# Editing a nanobody against a nicotinamidase-related amidase

The surface this nanobody covers is a patch of strands, with adjoining helices and loops, where aromatic side chains lie among charged ones. It belongs to a nicotinamidase-related amidase from Alphaproteobacteria. Every structure and binding outcome here is a prediction, with no measurement behind it.

Target sequence: MSEELPQVLIVIDVQEGFITPHSQHVVTPLENLQYEFDHVIFTRFYNPEPSPFRKILGYDRMPPKSPETELALLPRDDAVVISRPLYSCVTETLLVRLKTWGVREVFIAGIATEACILKSVLDLFELNIRPWVLEDLCASDKGAEFHDPAIKLMGKLIGPQHIIKSTGPEASAGRV

Starting nanobody: EVQLVESGGGLVQAGGSLRLSCVASGITDDLNSMAWYRQPPGNERDWVATIVRRGTGYADSVKGRFTVSRDNAKNTLYLQMNSLEPEDTATYYCWDENRGIWGQGTLVTVSS

In silico complex, binder last:
Amino acid sequence: MSEELPQVLIVIDVQEGFITPHSQHVVTPLENLQYEFDHVIFTRFYNPEPSPFRKILGYDRMPPKSPETELALLPRDDAVVISRPLYSCVTETLLVRLKTWGVREVFIAGIATEACILKSVLDLFELNIRPWVLEDLCASDKGAEFHDPAIKLMGKLIGPQHIIKSTGPEASAGRV
Amino acid sequence: EVQLVESGGGLVQAGGSLRLSCVASGITDDLNSMAWYRQPPGNERDWVATIVRRGTGYADSVKGRFTVSRDNAKNTLYLQMNSLEPEDTATYYCWDENRGIWGQGTLVTVSS
């Protein structure tokens, strides 16, 4: 006896401060894609004072409650929005939501492939939550130089079969 | 009990095409998170293609030549293999990731 589990999309940090010519292409597709899933979580990064981003990296962008932290797309009315001051979006709040929905797998997209996405995907993997990375809907705000190696590394670490390209309805080329 | 049964393998000349099928029996819902793997003679099993509700993925060695698809009405997963090369010779397995179930395999031999 089996039943179809709900499908969950996590859209990581598609925020005004992370939109560049290298990342802007994910915005409209993700705004449309969210309606194809049973549940959607949007995450937001913010950079408080103090933080390791400020102390160790000298990075002072994305201060709390700034225009930079605003989502660059319109979440659907029932989407969950989670804010956190870390690379990983895998917070207690996120895990409680996944547990409530009874899911052990999630679809991942957003910004940045080499940073928040990479860390979050590995955290999910280590918690035995299967991450499906939508590589064509992930972006680095710094471009392919960072995006491409991150995709390869994630493939090695979580299995290359979990790095996929998004598709519309499954009206495939094959006939039956 | 859920079973996966592959078919469509055989001998084909280089440049040819084959279509593999994987029929799932004993299932009451749609197929989800399905994949094709292959095991070349004397080698480990390698990932070939994946299909999930919202995406597909392909190993670099088969991109542009192979297409994975499924027909949920028939509980069948397909692998269309075009422009076959001798290096594609292997036993091909379908895999249901959520249930952790392999099929028995179907042998594809590509001659030069």

Residues are numbered sequentially along each chain, not by an antibody scheme. At the start, the binder's CDR2 loop lays Thr50 and Val52 on target Trp132 and makes backbone hydrogen bonds with target Lys165 and Thr167. CDR1 also touches Trp132, CDR3 reaches target Arg130, and framework Tyr37 and Trp47 meet target Gln161.

Each design is made from the best one so far, the template, and compared with it.

## Thr28 to Leu and Ser33 to Met

Compared with the template, the binder carrying these CDR1 edits shows about the same predicted affinity. Ser33 rests on target Trp132, and the longer Met also reaches target Glu105 and Arg130. Leu28 loses a faint contact with target Ser2. Hydrogen bonds from binder Arg54 to target Thr167 and binder Asn98 to target Arg130 disappear, perhaps offsetting the added packing. The template stays.

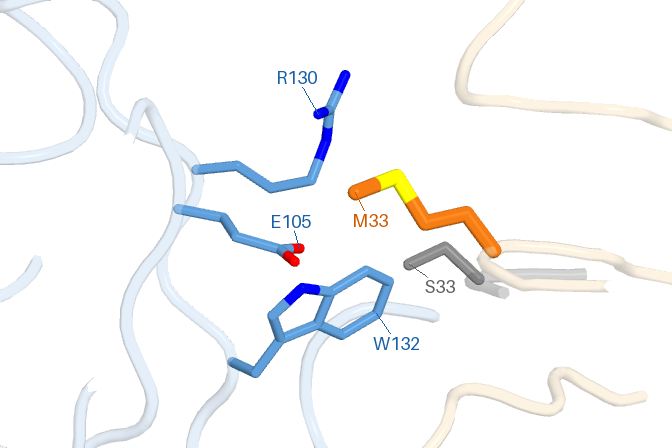
Ser33 to Met, with the old side chain gray, the new one orange, and target Glu105, Arg130 and Trp132 blue. Dashes in these pictures mark polar contacts in a single prediction; a bond that most other predictions lack is treated as absent in the text.

## Arg54 to Phe and Thr56 to Ile

This CDR2 variant is predicted to be a far better binder than the template. Arg54 forms a salt bridge with target Glu36 while lying against target Phe37 and Phe107. Phe54 gives up the bridge, keeps the packing and the backbone bond, and adds target Gln7. A ring plausibly suits these aromatic neighbours better than a charged group does. Ile56 makes the same contacts as Thr, and the edits' shares cannot be separated. Both are carried forward.

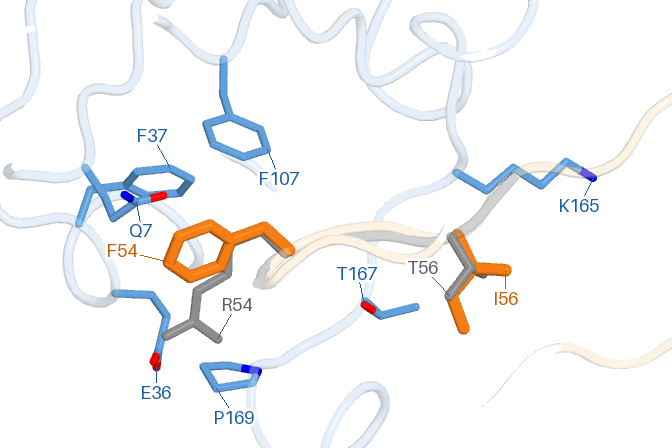
Arg54 to Phe and Thr56 to Ile, with target Gln7, Glu36, Phe37, Phe107, Lys165 and Thr167.

## Ile56 to Thr and Glu97 to Arg

Carrying these edits, the binder forms a weaker modelled interaction than the template. In CDR3, Glu97 pairs with target Arg130 and hydrogen-bonds to target His162. Arg97 trades those for a salt bridge with target Glu105 and puts a positive charge beside Arg130, a likely cost. In CDR2, Thr56 no longer leans on target Thr167. Binder Ser33 and Tyr37 lose contacts too. Neither edit is kept.

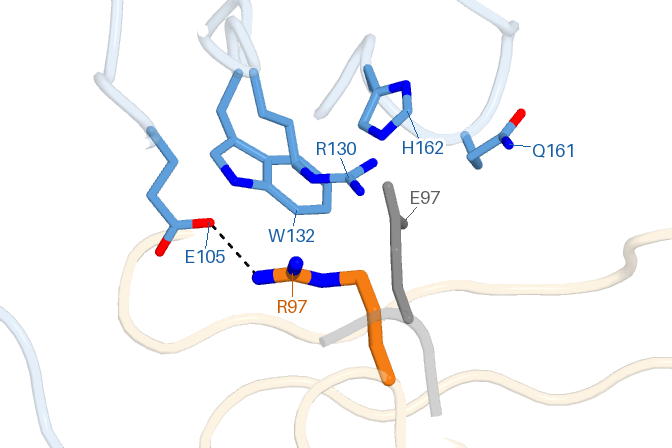
Glu97 to Arg, with target Glu105, Arg130, Trp132 and His162.

## Thr28 to Asp and Gly57 to Tyr

This variant's predicted grip loosens greatly. In the template, CDR1 Thr28 has no lasting contact, while CDR2 Gly57 grazes target Ile163 and Ile164. The variant cannot be placed reliably, so its contacts are unknown, but a tyrosine may not fit where glycine lies so near the target. The template stands.

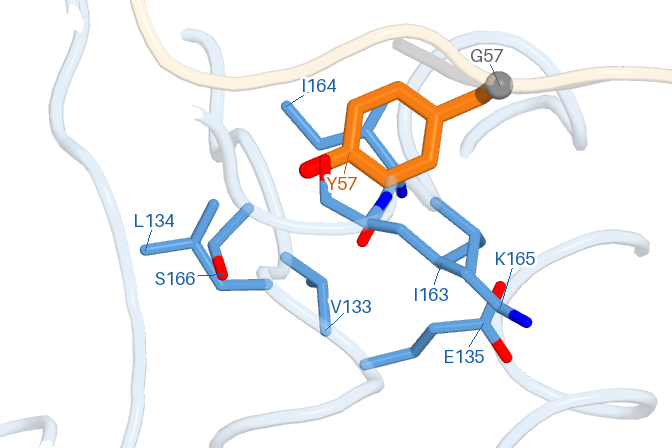
Gly57 to Tyr laid onto the template's pose, with target Leu134, Ile163 and Ile164.

## Ile51 to Thr and Phe54 to Leu

These CDR2 edits compromise predicted affinity. Leu54 still meets target Glu36 and Phe37 and picks up Pro169, but loses Gln7 and Phe107. Thr51 gives up isoleucine's contact with target Ser172. Either loss could matter, and leucine may cover this aromatic patch less well than a flat ring. Both edits are dropped.

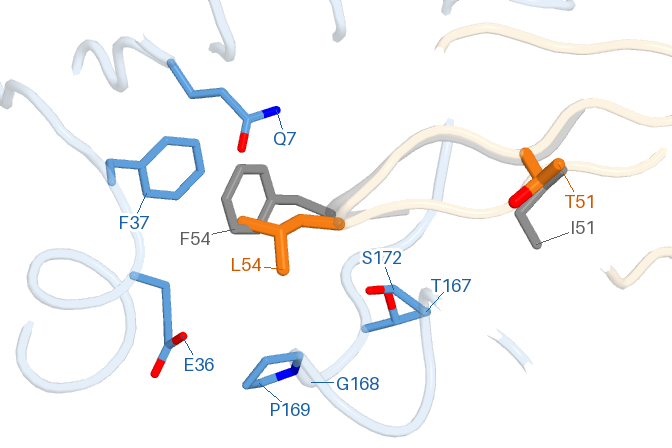
Phe54 to Leu and Ile51 to Thr, with target Gln7, Glu36, Phe37, Pro169 and Ser172.

## Thr28 to Asn, Asp29 to Ser, Arg53 to Ala and Gly55 to Asp

If these edits are made, binding is expected to be far poorer. The binder shifts to a different pose. In CDR2, Ala53 loses arginine's contacts with target Gln7 and Ser172, and Asp55 lies against target Phe146, whereas glycine's backbone bonds to target Thr167. Neither edited CDR1 residue holds the target, so a disturbed CDR2 seems the likelier cause. The template is unchanged.

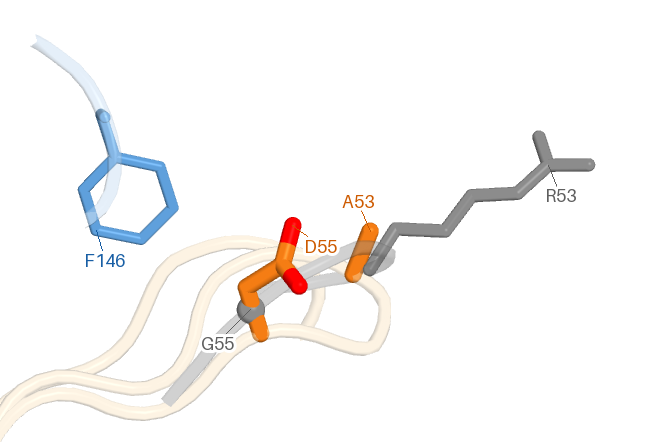
Arg53 to Ala and Gly55 to Asp, with target Phe146 and the old binder laid onto the new pose.

## Val52 to Ile, Arg53 to Trp, Ile56 to Met and Gly57 to Thr

Relative to the template, this design shows a large loss of predicted affinity. No dependable pose emerges. In the template, Val52 sits against target Phe107 and Trp132, and Ile56 pairs its backbone with target Lys165. Added bulk along this stretch of CDR2 may spoil that fit, though no single edit can be blamed. None is kept.

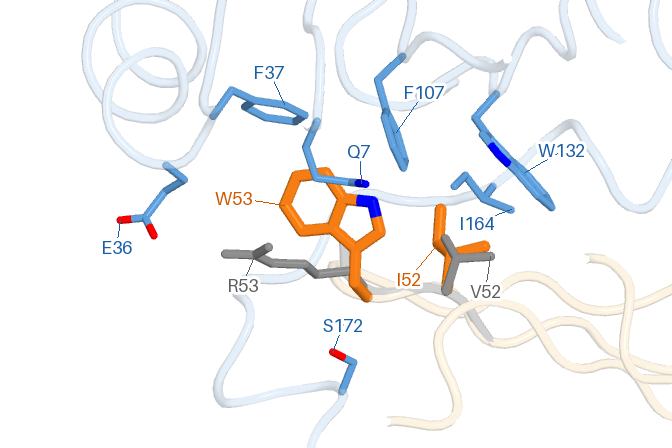
Arg53 to Trp and Val52 to Ile laid onto the template's pose, with target Gln7, Phe107 and Trp132.

## Gly55 to Glu and Ile56 to Phe

This variant is modelled as a far worse binder. The template's Gly55 and Ile56 attach the CDR2 backbone to target Thr167 and Lys165. The variant's placement is uncertain, but glycine allows backbone angles that other residues resist, so Glu may distort the loop, and Phe may crowd it. The template remains.

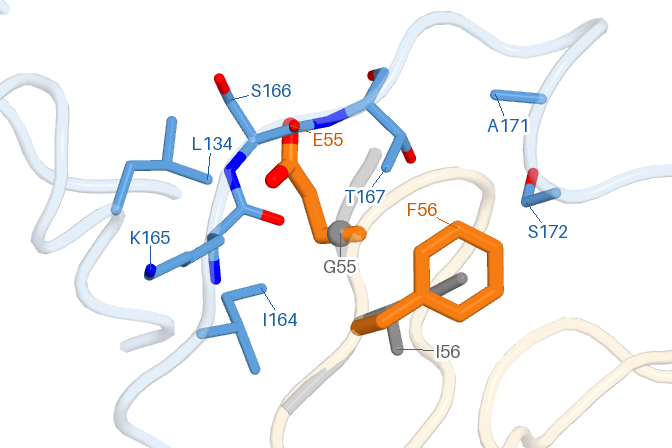
Gly55 to Glu and Ile56 to Phe laid onto the template's pose, with target Lys165, Ser166 and Thr167.

## Thr50 to Ile, Val52 to Phe, Arg53 to Lys and Glu97 to Ala

With these edits, the computed interaction is much weaker than the template's. Thr50 and Val52 in CDR2 and Glu97 in CDR3 all bear on target Trp132 in the template. Enlarging the first two while shortening the third may break the fit around that ring, although there is no trustworthy pose to confirm it. All four edits are set aside.

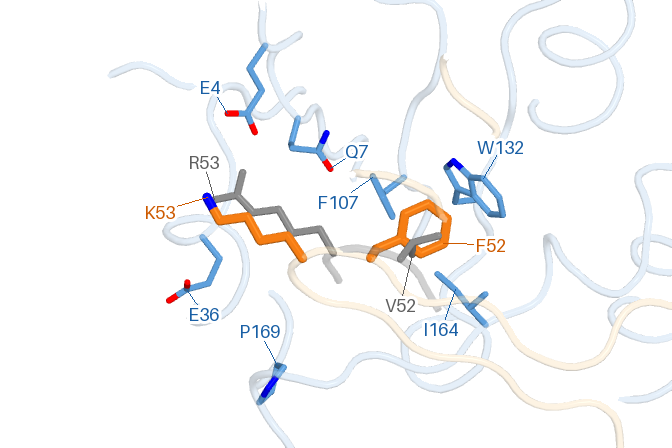
Arg53 to Lys and Val52 to Phe, with target Gln7, Phe107 and Trp132.

## Ser33 to Asn and Glu97 to Leu

The predicted grip of this variant tightens. In CDR1, Asn33 keeps serine's contact with target Trp132 and adds a hydrogen bond to target Glu105. In CDR3, Leu97 gives up the salt bridge with target Arg130 and the bond to target His162, yet still covers Arg130 and Trp132 and bonds to Arg130 through its backbone. Elsewhere, binder Thr50 gains a hydrogen bond to the backbone of target Gln161, and binder Asn98 loses its bond to Arg130.

Exposed salt bridges often contribute little, so nonpolar packing may repay the loss, though Asn33 could equally supply the gain. Both edits enter the template.

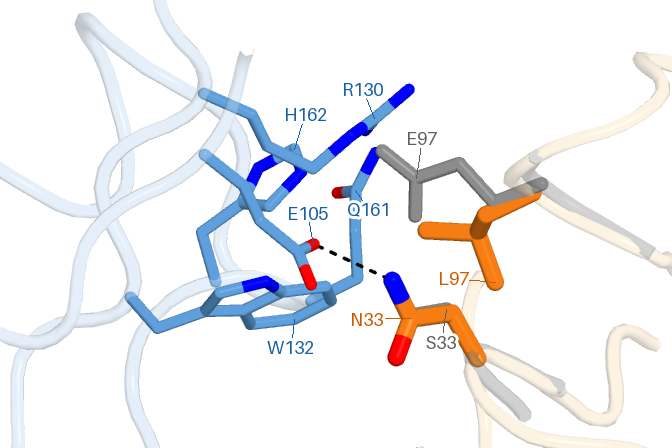
Glu97 to Leu and Ser33 to Asn, with target Glu105, Arg130, Trp132 and His162.

## Thr28 to Asn, Ile51 to Leu, Gly55 to Thr and Leu97 to Val

These edits severely compromise predicted affinity, and the binder finds no clear position. In the template, Thr28 and Ile51 make little or no contact. Suspicion therefore falls on Thr55, which may strain the backbone beside target Thr167, and on the shorter Val97, which may cover less of target Arg130 and Trp132. The template stays.

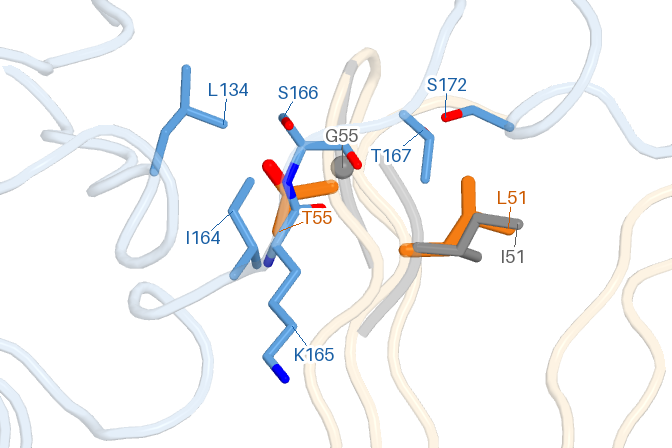
Gly55 to Thr and Ile51 to Leu laid onto the template's pose, with target Lys165, Thr167 and Ser172.

## Val52 to Glu and Asn98 to Asp

With this pair, binding is expected to be much poorer. In the template, CDR2 Val52 nestles against target Phe107 and Trp132, while CDR3 Asn98 only brushes target Glu105. The new contacts cannot be read with confidence, but pulling a carboxylate out of water and setting it against aromatic rings is probably costly. Neither edit goes forward.

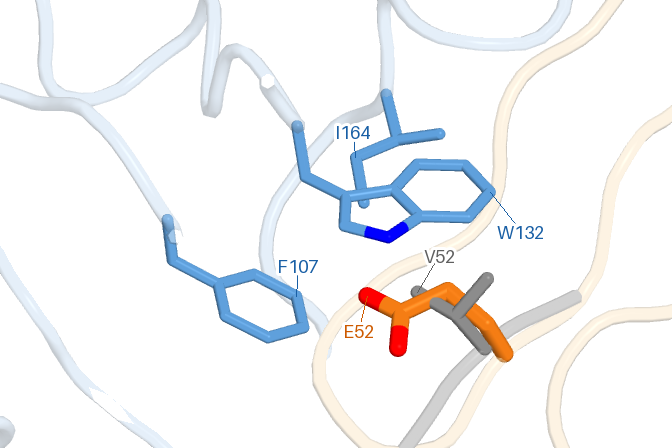
Val52 to Glu, with target Phe107, Trp132 and Ile164.

## Asn32 to Lys, Arg53 to Lys, Asn98 to Asp and Gly100 to Glu

Against the template, this design shows a gain in predicted affinity. In CDR1, Asn32 has no stable partner, whereas Lys32 forms a salt bridge with target Glu105, a plausible but unproven source of the gain.

The other contacts do not explain it. In CDR2, Lys53 loses arginine's contacts with target Gln7 and Ser172 and sits near the like charge of target Arg175. In CDR3, Asp98 lies near the equally negative Glu105, Glu100 makes no lasting contact, and Leu97 loses its backbone bond to target Arg130. All four edits are carried forward.

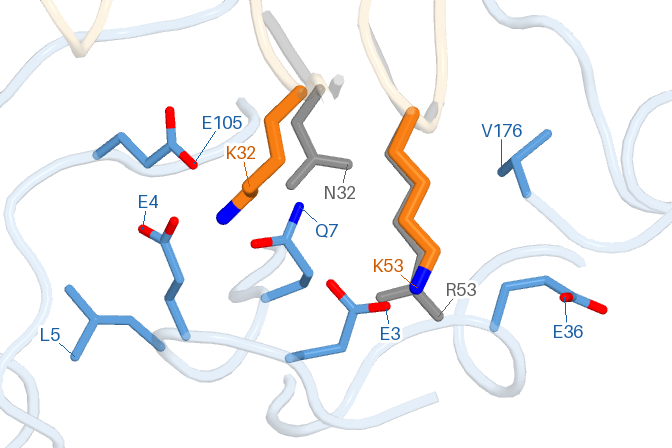
Arg53 to Lys and Asn32 to Lys, with target Glu4, Gln7, Glu36 and Glu105.

## Gly55 to Asn and Gly57 to Val

This variant is predicted to be a far worse binder than the template. Both edits add side chains where CDR2 runs close to the target, at its Thr167 and beside its Ile163 and Ile164. Without a reliable pose, crowding or backbone strain remains an inference, but at least one glycine appears to matter. The template keeps both glycines.

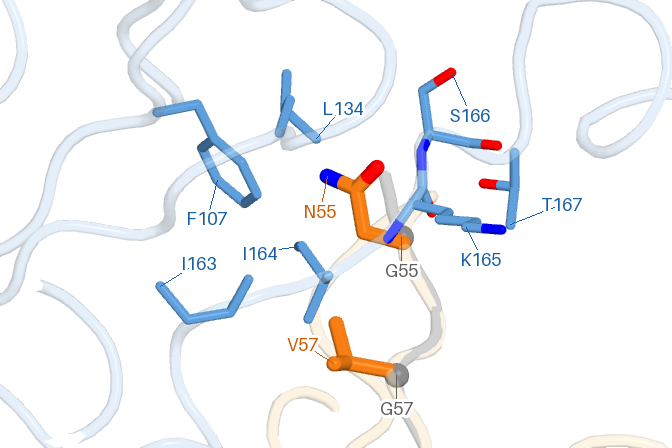
Gly55 to Asn and Gly57 to Val laid onto the template's pose, with target Ile163, Ile164 and Thr167.

## Val52 to His and Phe54 to Ile

Carrying these CDR2 edits, the binder forms a far weaker modelled interaction. His52 touches target Phe107 and Trp132 as valine does, but its larger, polar ring may suit them less. Ile54 keeps target Phe37 and Phe107 and gains Leu134, while losing Gln7 and Glu36. The salt bridge from binder Lys32 and the contact of binder Leu97 with target Arg130 also vanish, suggesting a wider disturbance. The template stands.

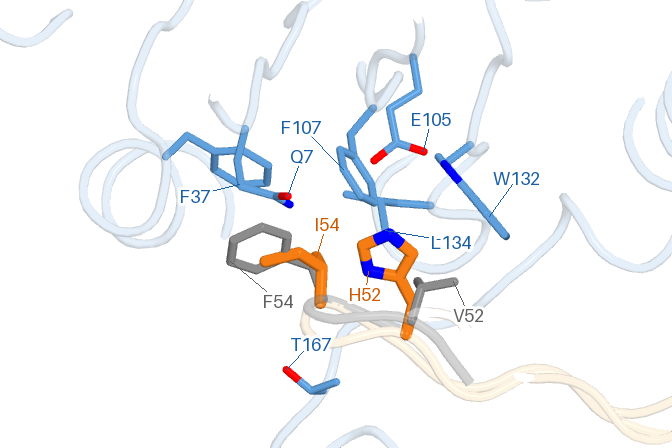
Phe54 to Ile and Val52 to His, with target Phe37, Phe107, Trp132 and Leu134.

## The resulting nanobody

The best design combines Asn32 to Lys, Ser33 to Asn, Arg53 to Lys, Arg54 to Phe, Thr56 to Ile, Glu97 to Leu, Asn98 to Asp and Gly100 to Glu. It is predicted to bind far better than the start, with a confidently modelled interface.

Final sequence: EVQLVESGGGLVQAGGSLRLSCVASGITDDLKNMAWYRQPPGNERDWVATIVKFGIGYADSVKGRFTVSRDNAKNTLYLQMNSLEPEDTATYYCWDLDREIWGQGTLVTVSS

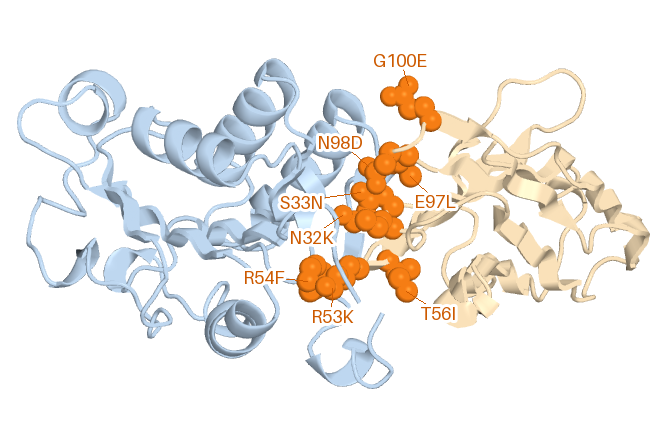
The whole final complex, with the target pale blue, the binder pale orange and side chains that differ from the start as orange spheres.

## What this target wants from a binder

The predictions favor nonpolar cover for target Phe37, Phe107 and Trp132: an aromatic Phe at binder position 54, a compact Val at 52 and Leu at 97. They favor a CDR2 backbone bonded to target Lys165 and Thr167, with Ile56 between glycines at 55 and 57. Polar partners complete the site, with binder Lys32 and Asn33 addressing target Glu105, and binder Tyr37 and Thr50 bonding to target Gln161, on which binder Trp47 rests.

Because the edits come in groups, these preferences describe combinations. Lys53 and Asp98 each appear in both a losing and a winning design, and nearby like charges persist in the best one. Within that limit, the predictions argue against replacing Gly55 or Gly57, putting a larger or polar residue at 52, exchanging the ring at 54 for an aliphatic chain, or placing a positive charge at 97 beside target Arg130.